# A helical minibinder on the aromatic face of a concanavalin A-like protein

The starting design was a helical minibinder of 64 residues that lay across the strands and loops of its target, Regulation of enolase protein 1, a member of the concanavalin A-like superfamily from Actinomycetes. All structures and binding effects described here were predicted by a model, and none was measured.

Target sequence: MISGEWLNPPPAAVEDGGALLVTAAKGSDFWRTTSYGYDRDGGHALLAPLGPEAAIEVSFVADYDRQFDQAGLLVRLDEETWIKAGVEYCDGELQLGAVVTRTVSDWSSAPVPWHGREVTLRASRSGDAVTIRARAGDDPWQMIRLAPFPPGVAATAGPYCCAPEREGLTVRFTGVATGPPDEALHP

Starting design: MSEKEELLEAMYEYARNDMGFSEEEADEIMRKVRESAAKSDNNSPDSLFNRYRWAALKVARARS

Predicted structure:
């Protein structure tokens, strides 16, 4: 059973055989510009504690259709300090990446041929950093981001989704697992 | 000046002054934003800013 506390409860979240089917609200997003004045903390995330030496994996299938439909995981300390990582639909391509926010948001991404595939994101928190890895199905893991994150403090993490530009994005979260952090720095 | 045009002008200034894009780069970003917006039925301030973010990333990727 996938459980936690909702940050910005979505219009629909329905359990189905151990999976969680989530429908995202139009206009939902996580982003901070500070100087431009575009700050959004209205994305949907189902958050549970993530200790300072722990990892979380989130698996999902999303029905990407419109610009900036997205799903993945969120690691969050507060409104100004968080990491969202996952897959985002941009101009017909899926972009695997992360947005790291320390007061302002920093976006990195690369295209992946993952339409229709089950994606797993892993965030491993240890020391002053979070390492993000991703794969589709049983493909080898790819490390996609190493990001700074405050050490030794209480934080939360869990599945997230956003639909900045449309109603009806549906994400099937098929698994959430927690465990010890990564021990290896590289493959 | 319309609200849309004021917002687009502010995006150009943001690209130049806060994000450190050159004049040529900021011109290209704004060309991409206008092109994308012309193909969309959603031109709200939020949607235009989302298109700016993607356009800026594409221009930054093309740096060489």
């Amino acid at each position: 059973m996938i459980s936690g506390e909702w940050l910005n409860p979505p219009p629909a979240a329905v359990e189905d055989g151990g999976a969680l089917l989530v429908t995202a609200a139009k206009g939902s997003d996580f982003w901070r510009t500070t100087s431009y004045g575009y700050d959004r903390d209205g994305g949907h995330a189902l958050l549970a504690p993530l200790g300072p030496e722990a990892a979380i994996e989130v698996s999902f299938v999303a029905d990407y259709d419109r610009q900036f439909d997205q799903a993945g995981l969120l690691v969050r300390l507060d409104e100004e300090t968080w990491i969202k990582a996952g897959v985002e639909y941009c101009d017909g391509e899926l972009q695997l990446g992360a947005v790291v926010t320390r007061t302002v948001s920093d976006w990195s991404s690369a295209p992946v041929p993952w339409h229709g595939r089950e994606v797993t994101l892993r965030a491993s928190r240890s020391g002053d950093a979070v390492t993000i890895r991703a794969r589709a199905g049983d493909d080898p893991w790819q490390m996609i981001r190493l990001a700074p994150f405050p050490p030794g403090v209480a934080a939360t993490a869990g599945p997230y989704c956003c639909a900045p530009e449309r109603e009806g994005l549906t994400v099937r979260f098929t698994g959430v697992a927690t465990g010890p952090p990564d021990e290896a720095l590289h493959p | 000046m319309s609200e849309k045009e004021e917002l687009l002008e502010a995006m150009y200034e943001y690209a130049r002054n806060d994000m450190g894009f050159s004049e040529e780069e900021a011109d290209e970003i704004m060309r991409k934003v206008r092109e994308s917006a012309a193909k969309s039925d959603n031109n709200s301030p939020d949607s235009l800013f989302n298109r700016y973010r993607w356009a800026a990333l594409k221009v930054a990727r093309a740096r060489s």

The binder's third helix supplied most of the interface. Its Phe49, Arg53, Trp54 and Leu57 covered an aromatic surface that included target Trp31, Tyr38, Phe68 and Trp107. Around them, binder Asp46, Arg51 and Lys58 formed salt bridges with target Arg40, Glu165 and Asp91, respectively. From the first helix, Met11 and Tyr14 leaned against Tyr36 in a target loop.

## The middle of the third helix

The first step, Phe49Trp, lowered predicted affinity relative to the start. The binder's phenylalanine had nestled among target Trp31, Thr33, Tyr36 and Tyr38, and with tryptophan there the model could not place the binder reliably. The larger double ring was probably too bulky for this niche.

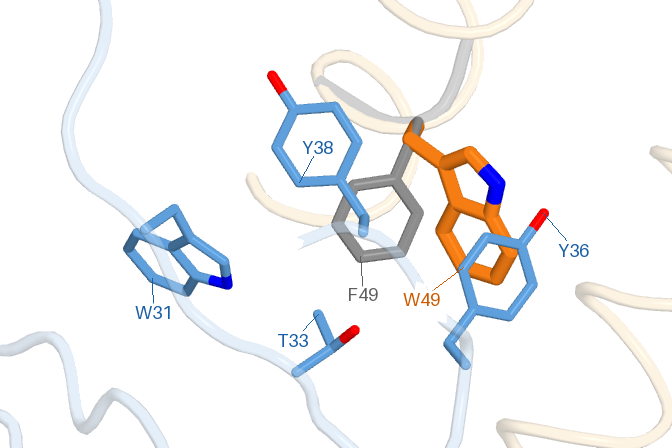
Phe49Trp laid onto the earlier pose, with the old side chain in gray, the new one in orange, and target Trp31, Thr33, Tyr36 and Tyr38 in blue. Dashes in these pictures mark polar contacts in a single prediction; the description keeps to bonds found in a majority of the models.

Tyr52Phe was favored by the calculation and became the working design. Neither ring touched the target consistently, so direct contacts did not explain the gain. Nearby, binder Arg53 moved its salt bridge from target Asp29 to Glu88 and settled against target Trp107, while binder Trp54 gained a hydrogen bond to the same glutamate. Binder Asn50 and Arg51 lost polar links to target Tyr38 and Glu165, respectively. Removing the hydroxyl may have let the helix seat differently.

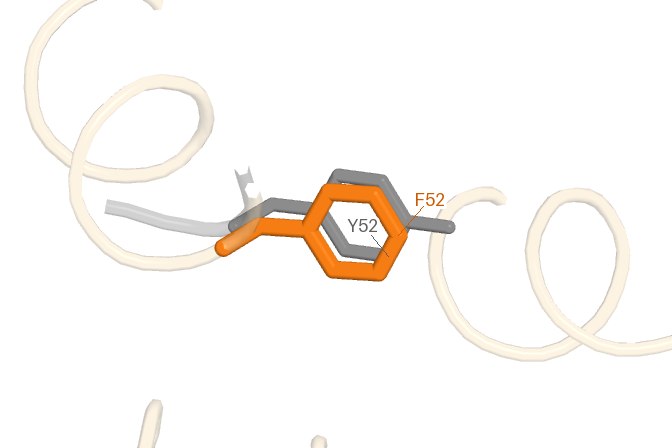
Tyr52Phe, with no target residue near enough to be drawn.

With Arg53Asn, predicted affinity was far lower. The arginine had rested on target Trp31 and Trp107 while pairing with target Glu88, and the variant had no dependable binding geometry. Arginine's flat, cationic tip suits both aromatic faces and carboxylates, and asparagine presumably lacked the reach and charge to replace it.

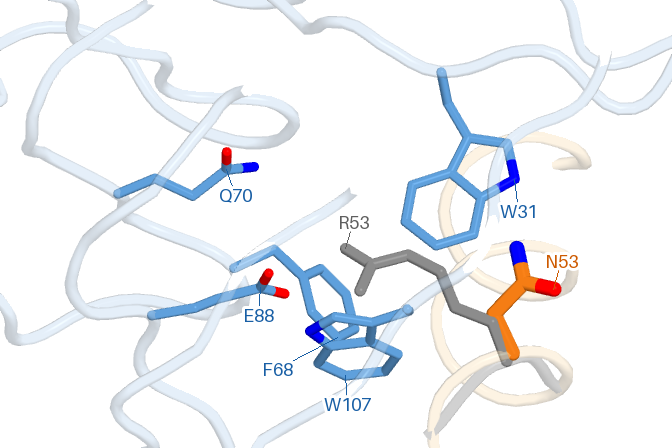
Arg53Asn laid onto the earlier pose, among target Trp31, Phe68, Glu88 and Trp107.

Phe49Leu was computed to be strongly unfavorable. Where the binder's ring had fitted the niche around target Trp31 and Tyr38, leucine yielded no convincing complex. Taken with the tryptophan result, this suggested that the niche selected for a flat ring of modest size, and that hydrophobicity alone was insufficient.

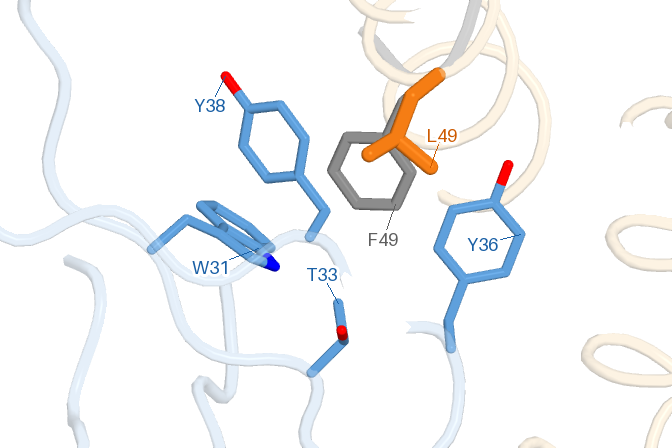
Phe49Leu on the earlier pose, beside target Trp31, Thr33, Tyr36 and Tyr38.

Tyr14Thr and Arg53Phe together made the design much less likely to bind, by the model. The tyrosine had touched target Thr33 and Tyr36, and the arginine had paired with target Glu88 beside the tryptophans. No reliable arrangement replaced these contacts. One swap removed a ring and the other a charge, and this step could not separate their costs.

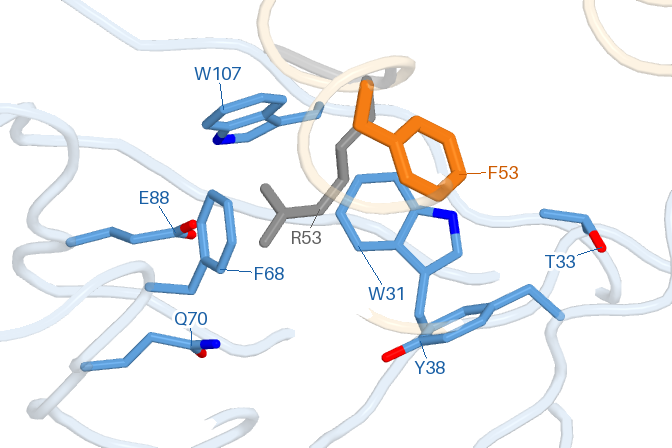
Arg53Phe on the earlier pose, near target Trp31, Phe68, Glu88 and Trp107.

## The ends of the third helix and the adjoining first helix

Asp46Val raised predicted affinity and joined Tyr52Phe in the working design. Near the beginning of the third helix, the aspartate had touched target Tyr38 and formed a salt bridge with target Arg40. Valine lay against target Pro164 instead. An exposed salt bridge often barely repays the cost of displacing water, so a compact nonpolar contact may have been worth more here.

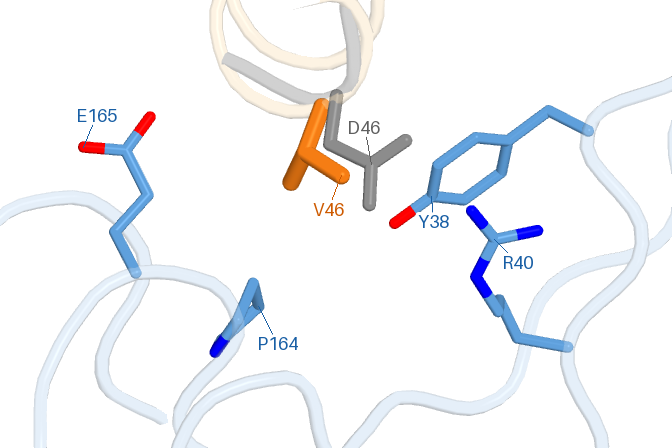
Asp46Val with target Tyr38, Arg40, Pro164 and Glu165.

Tyr14Thr, now made alone, was strongly disfavored by the calculation. The binder's tyrosine had lain against target Thr33 and Tyr36 and hydrogen-bonded to the backbone of that threonine. The variant could not be positioned with confidence. A short, branched side chain probably could not span the gap from the first helix, despite retaining a hydroxyl.

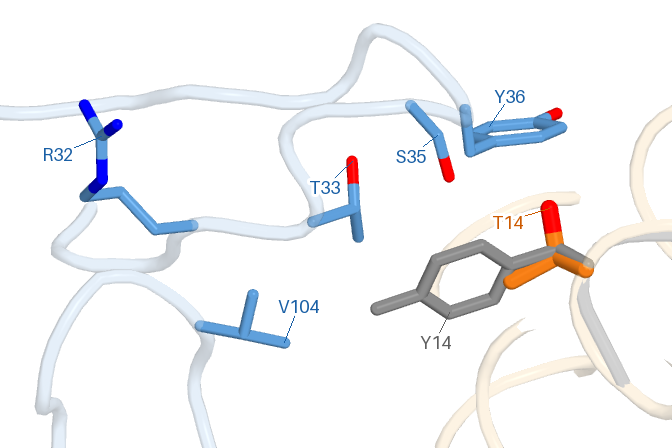
Tyr14Thr overlaid on the earlier pose, near target Thr33, Ser35 and Tyr36.

Predicted affinity fell sharply with Leu57Pro. The leucine had covered target Trp107, and the proline variant found no settled position. Proline lacks the backbone amide hydrogen that a helix uses, so it may have distorted the main binding helix as well as removing a contact.

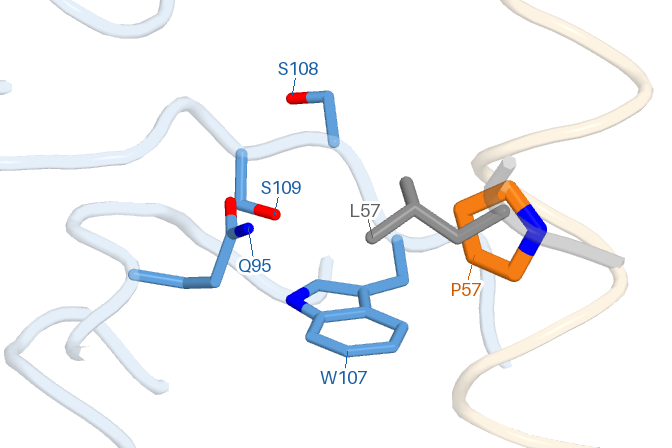
Leu57Pro on the earlier pose, facing target Gln95, Trp107, Ser108 and Ser109.

Leu57Ala was computed to be highly unfavorable. It too left the binder's placement uncertain. Because alanine is comfortable in a helix, this step pointed to the lost cover over target Trp107 as costly in itself.

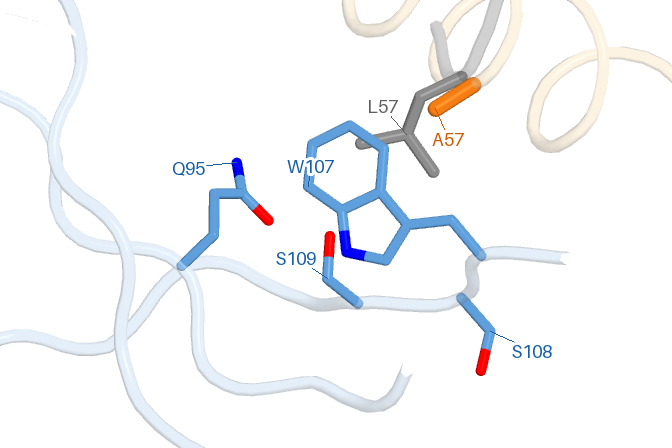
Leu57Ala on the earlier pose, facing target Gln95, Trp107, Ser108 and Ser109.

Ala10Tyr gave much lower predicted affinity. Both side chains touched target Tyr36 from the first helix, and binder Leu7 now reached it too. However, binder Tyr14 lost its packing against target Thr33, and binder Val46 left target Pro164. The added bulk may have levered the binder out of its seat.

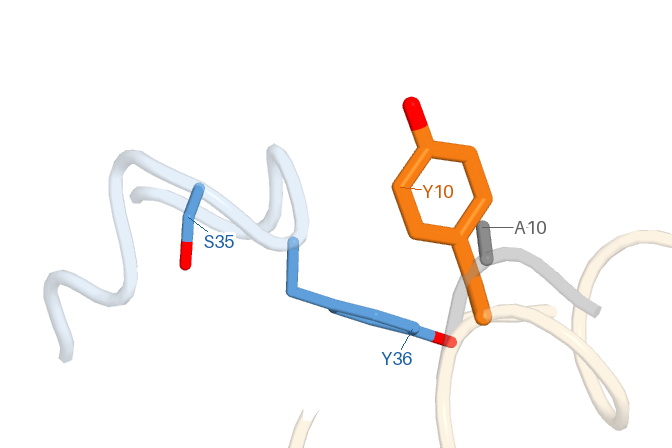
Ala10Tyr beside target Ser35 and Tyr36.

After Arg61Val, the model found the design far less likely to bind. The arginine, late in the third helix, had only grazed target Gln95, Ser109, Ala110 and Pro111, yet the variant had no trustworthy pose. Such light contacts did not account for so large an effect.

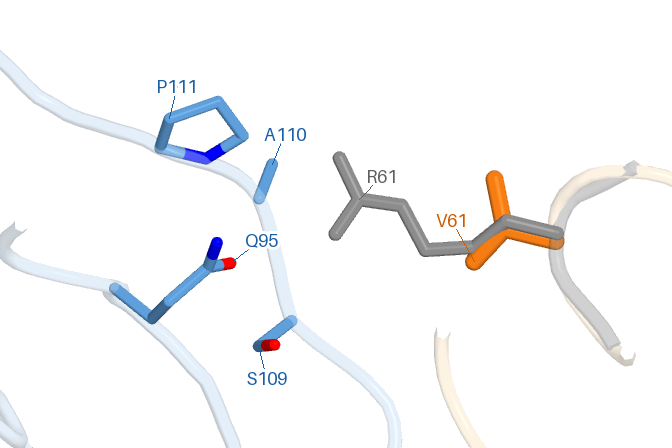
Arg61Val overlaid on the earlier pose, near target Gln95, Ser109, Ala110 and Pro111.

The pair Ser47Arg and Arg53His was heavily disfavored by the calculation. The serine had hydrogen-bonded to target Glu165, and the arginine at 53 had engaged target Trp31, Trp107 and Glu88. No well-defined complex remained. Histidine, shorter and mostly neutral, was plausibly a poor substitute, although the larger residue at 47 could also have contributed.

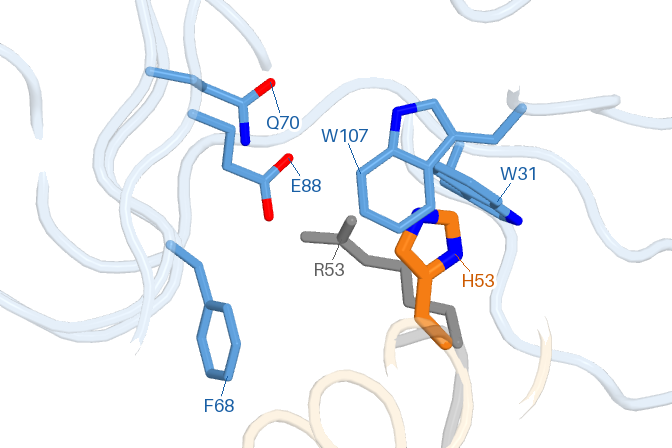
Arg53His on the earlier pose, among target Trp31, Phe68, Glu88 and Trp107.

Tyr14Lys lowered predicted affinity greatly. The ring that had met target Thr33 and Tyr36 was gone, and the model could not settle on a bound arrangement. Lysine offered more length than threonine, which suggested that reach alone could not replace the tyrosine.

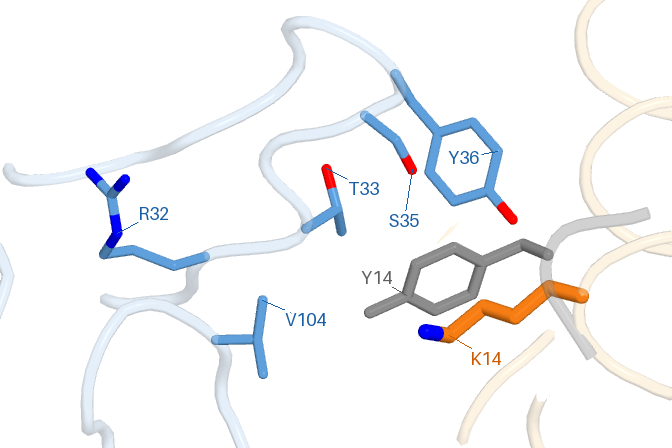
Tyr14Lys with target Arg32, Thr33, Ser35, Tyr36 and Val104.

## The aromatic surface and its acidic rim

Phe49His and Leu57Phe together gave far higher predicted affinity, and both entered the working design. Histidine kept the old ring's contacts with target Trp31 and Tyr38, gave up target Thr33, and hydrogen-bonded to target Tyr36 where phenylalanine had packed. Binder Phe57 stayed on target Trp107 and extended to target Ser109. Histidine plausibly preserved a small flat ring while adding a polar link, and phenylalanine offered a broader face than leucine, but neither swap was tested alone.

Elsewhere, binder Leu7 and Tyr14 gained packing with target Tyr36 and Ser35, respectively, and binder Asn42 hydrogen-bonded to target Glu165. Binder Asp18 lost its hydrogen bond to target Ser35, and binder Trp54 parted from target Glu88.

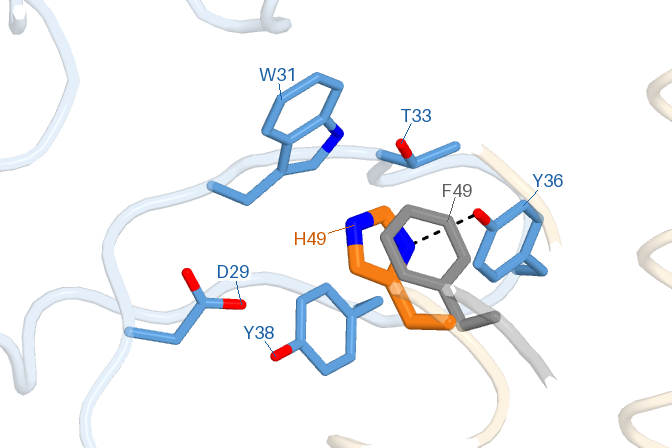
Phe49His among target Asp29, Trp31, Thr33, Tyr36 and Tyr38.

Asn50Lys with Arg53Gln was computed to be very unfavorable. Glutamine still touched target Trp31 but lost the arginine's hold on target Trp107 and Glu88. The new lysine took over the salt bridge and stayed against target Phe68 and Pro164, but it forfeited the asparagine's hydrogen bond to target Asp29 and approached the like-charged target Lys84. Supplying the charge from another position apparently could not compensate for these combined changes.

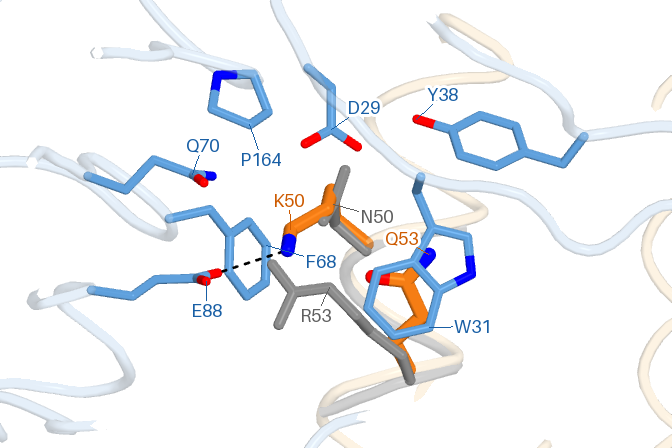
Asn50Lys and Arg53Gln with target Asp29, Trp31, Phe68, Glu88 and Pro164.

Trp54Tyr made binding less likely, by the model. Tyrosine retained contact with target Phe68, Cys90, Gln95 and Trp107, but its hydrogen bond and some packing shifted from target Asp91 to Glu88. Binder Arg61 also lost a salt bridge with target Glu93. The smaller ring probably filled this broad site less completely.

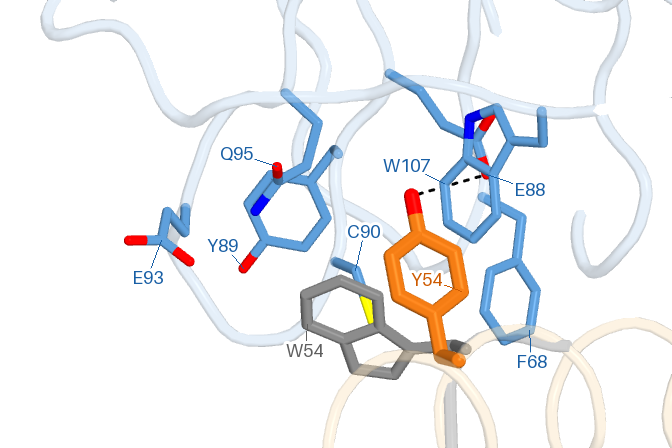
Trp54Tyr among target Phe68, Glu88, Cys90, Glu93, Gln95 and Trp107.

Tyr14Met combined with Arg51Lys was strongly disfavored by the calculation. The tyrosine had lain along target Thr33, Ser35 and Tyr36, while the arginine had touched target Phe68 and paired with target Glu165. Although methionine was hydrophobic and lysine kept the charge, no credible pose emerged. The earlier swaps at 14 made the missing ring a likely cause, without excluding an effect at 51.

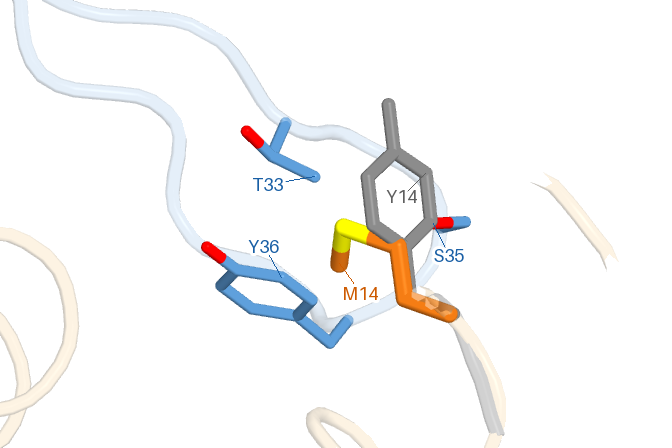
Tyr14Met overlaid on the earlier pose, beside target Thr33, Ser35 and Tyr36.

With Trp54Glu, predicted affinity dropped steeply. The tryptophan had spread across target Phe68, Cys90, Gln95 and Trp107 and hydrogen-bonded to target Asp91, whereas the variant could not be reliably seated. Glutamate removed the aromatic surface and would probably have been repelled by target Glu88 and Asp91.

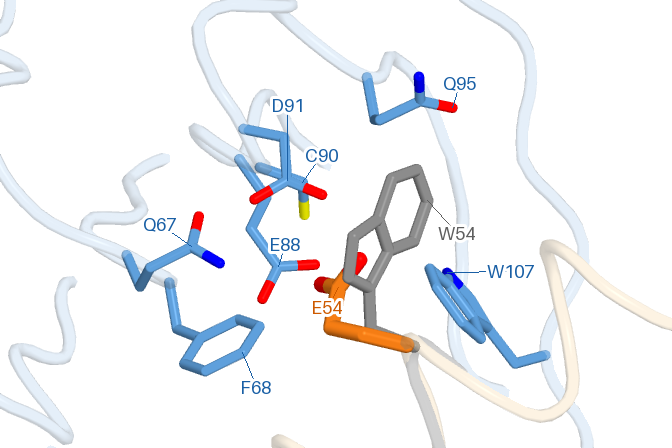
Trp54Glu on the earlier pose, near target Phe68, Glu88, Cys90, Asp91 and Trp107.

## The interface as a whole

The best design of the series carried Asp46Val, Phe49His, Tyr52Phe and Leu57Phe. Its predicted affinity was far higher than that of the start, and its interface was modelled with confidence.

Final design: MSEKEELLEAMYEYARNDMGFSEEEADEIMRKVRESAAKSDNNSPVSLHNRFRWAAFKVARARS

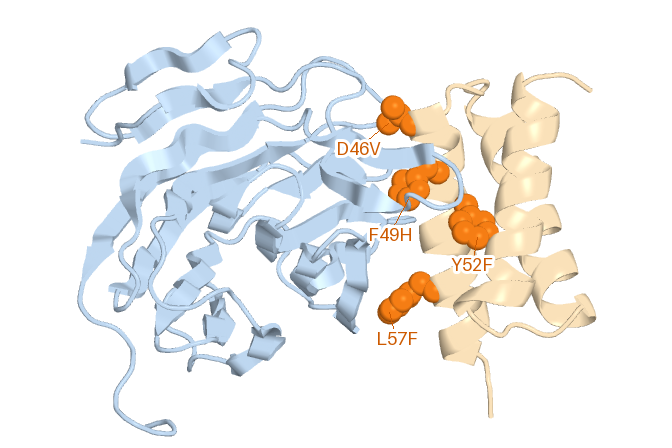
The whole final complex, with the target in pale blue, the binder in pale orange and the side chains that differ from the start as orange spheres.

The predictions favored a helix that presented flat side chains to the target's aromatic surface. At its center were binder Arg53, joining target Trp31 and Trp107 to Glu88, and binder Trp54, filling the site between target Phe68 and Asp91. Binder position 49 did best with a single ring and position 57 with a substantial hydrophobic group, histidine and phenylalanine being the preferred pair. On the first helix, tyrosine at 14 was favored against the target's Tyr36 loop, with a small residue at 10.

Around this core, the calculation preferred valine to aspartate at binder position 46, phenylalanine to tyrosine at 52, and arginine to valine at 61. The best design met target Glu165, Asp91 and Glu93 with binder Arg51, Lys58 and Arg61, although the first two were never varied alone. The predictions argued against shortening or neutralizing the binder's side chain at 53, removing the ring at 14 or 49, adding bulk at 10 or 49, putting alanine or proline at 57, and placing a smaller ring or an acid at 54.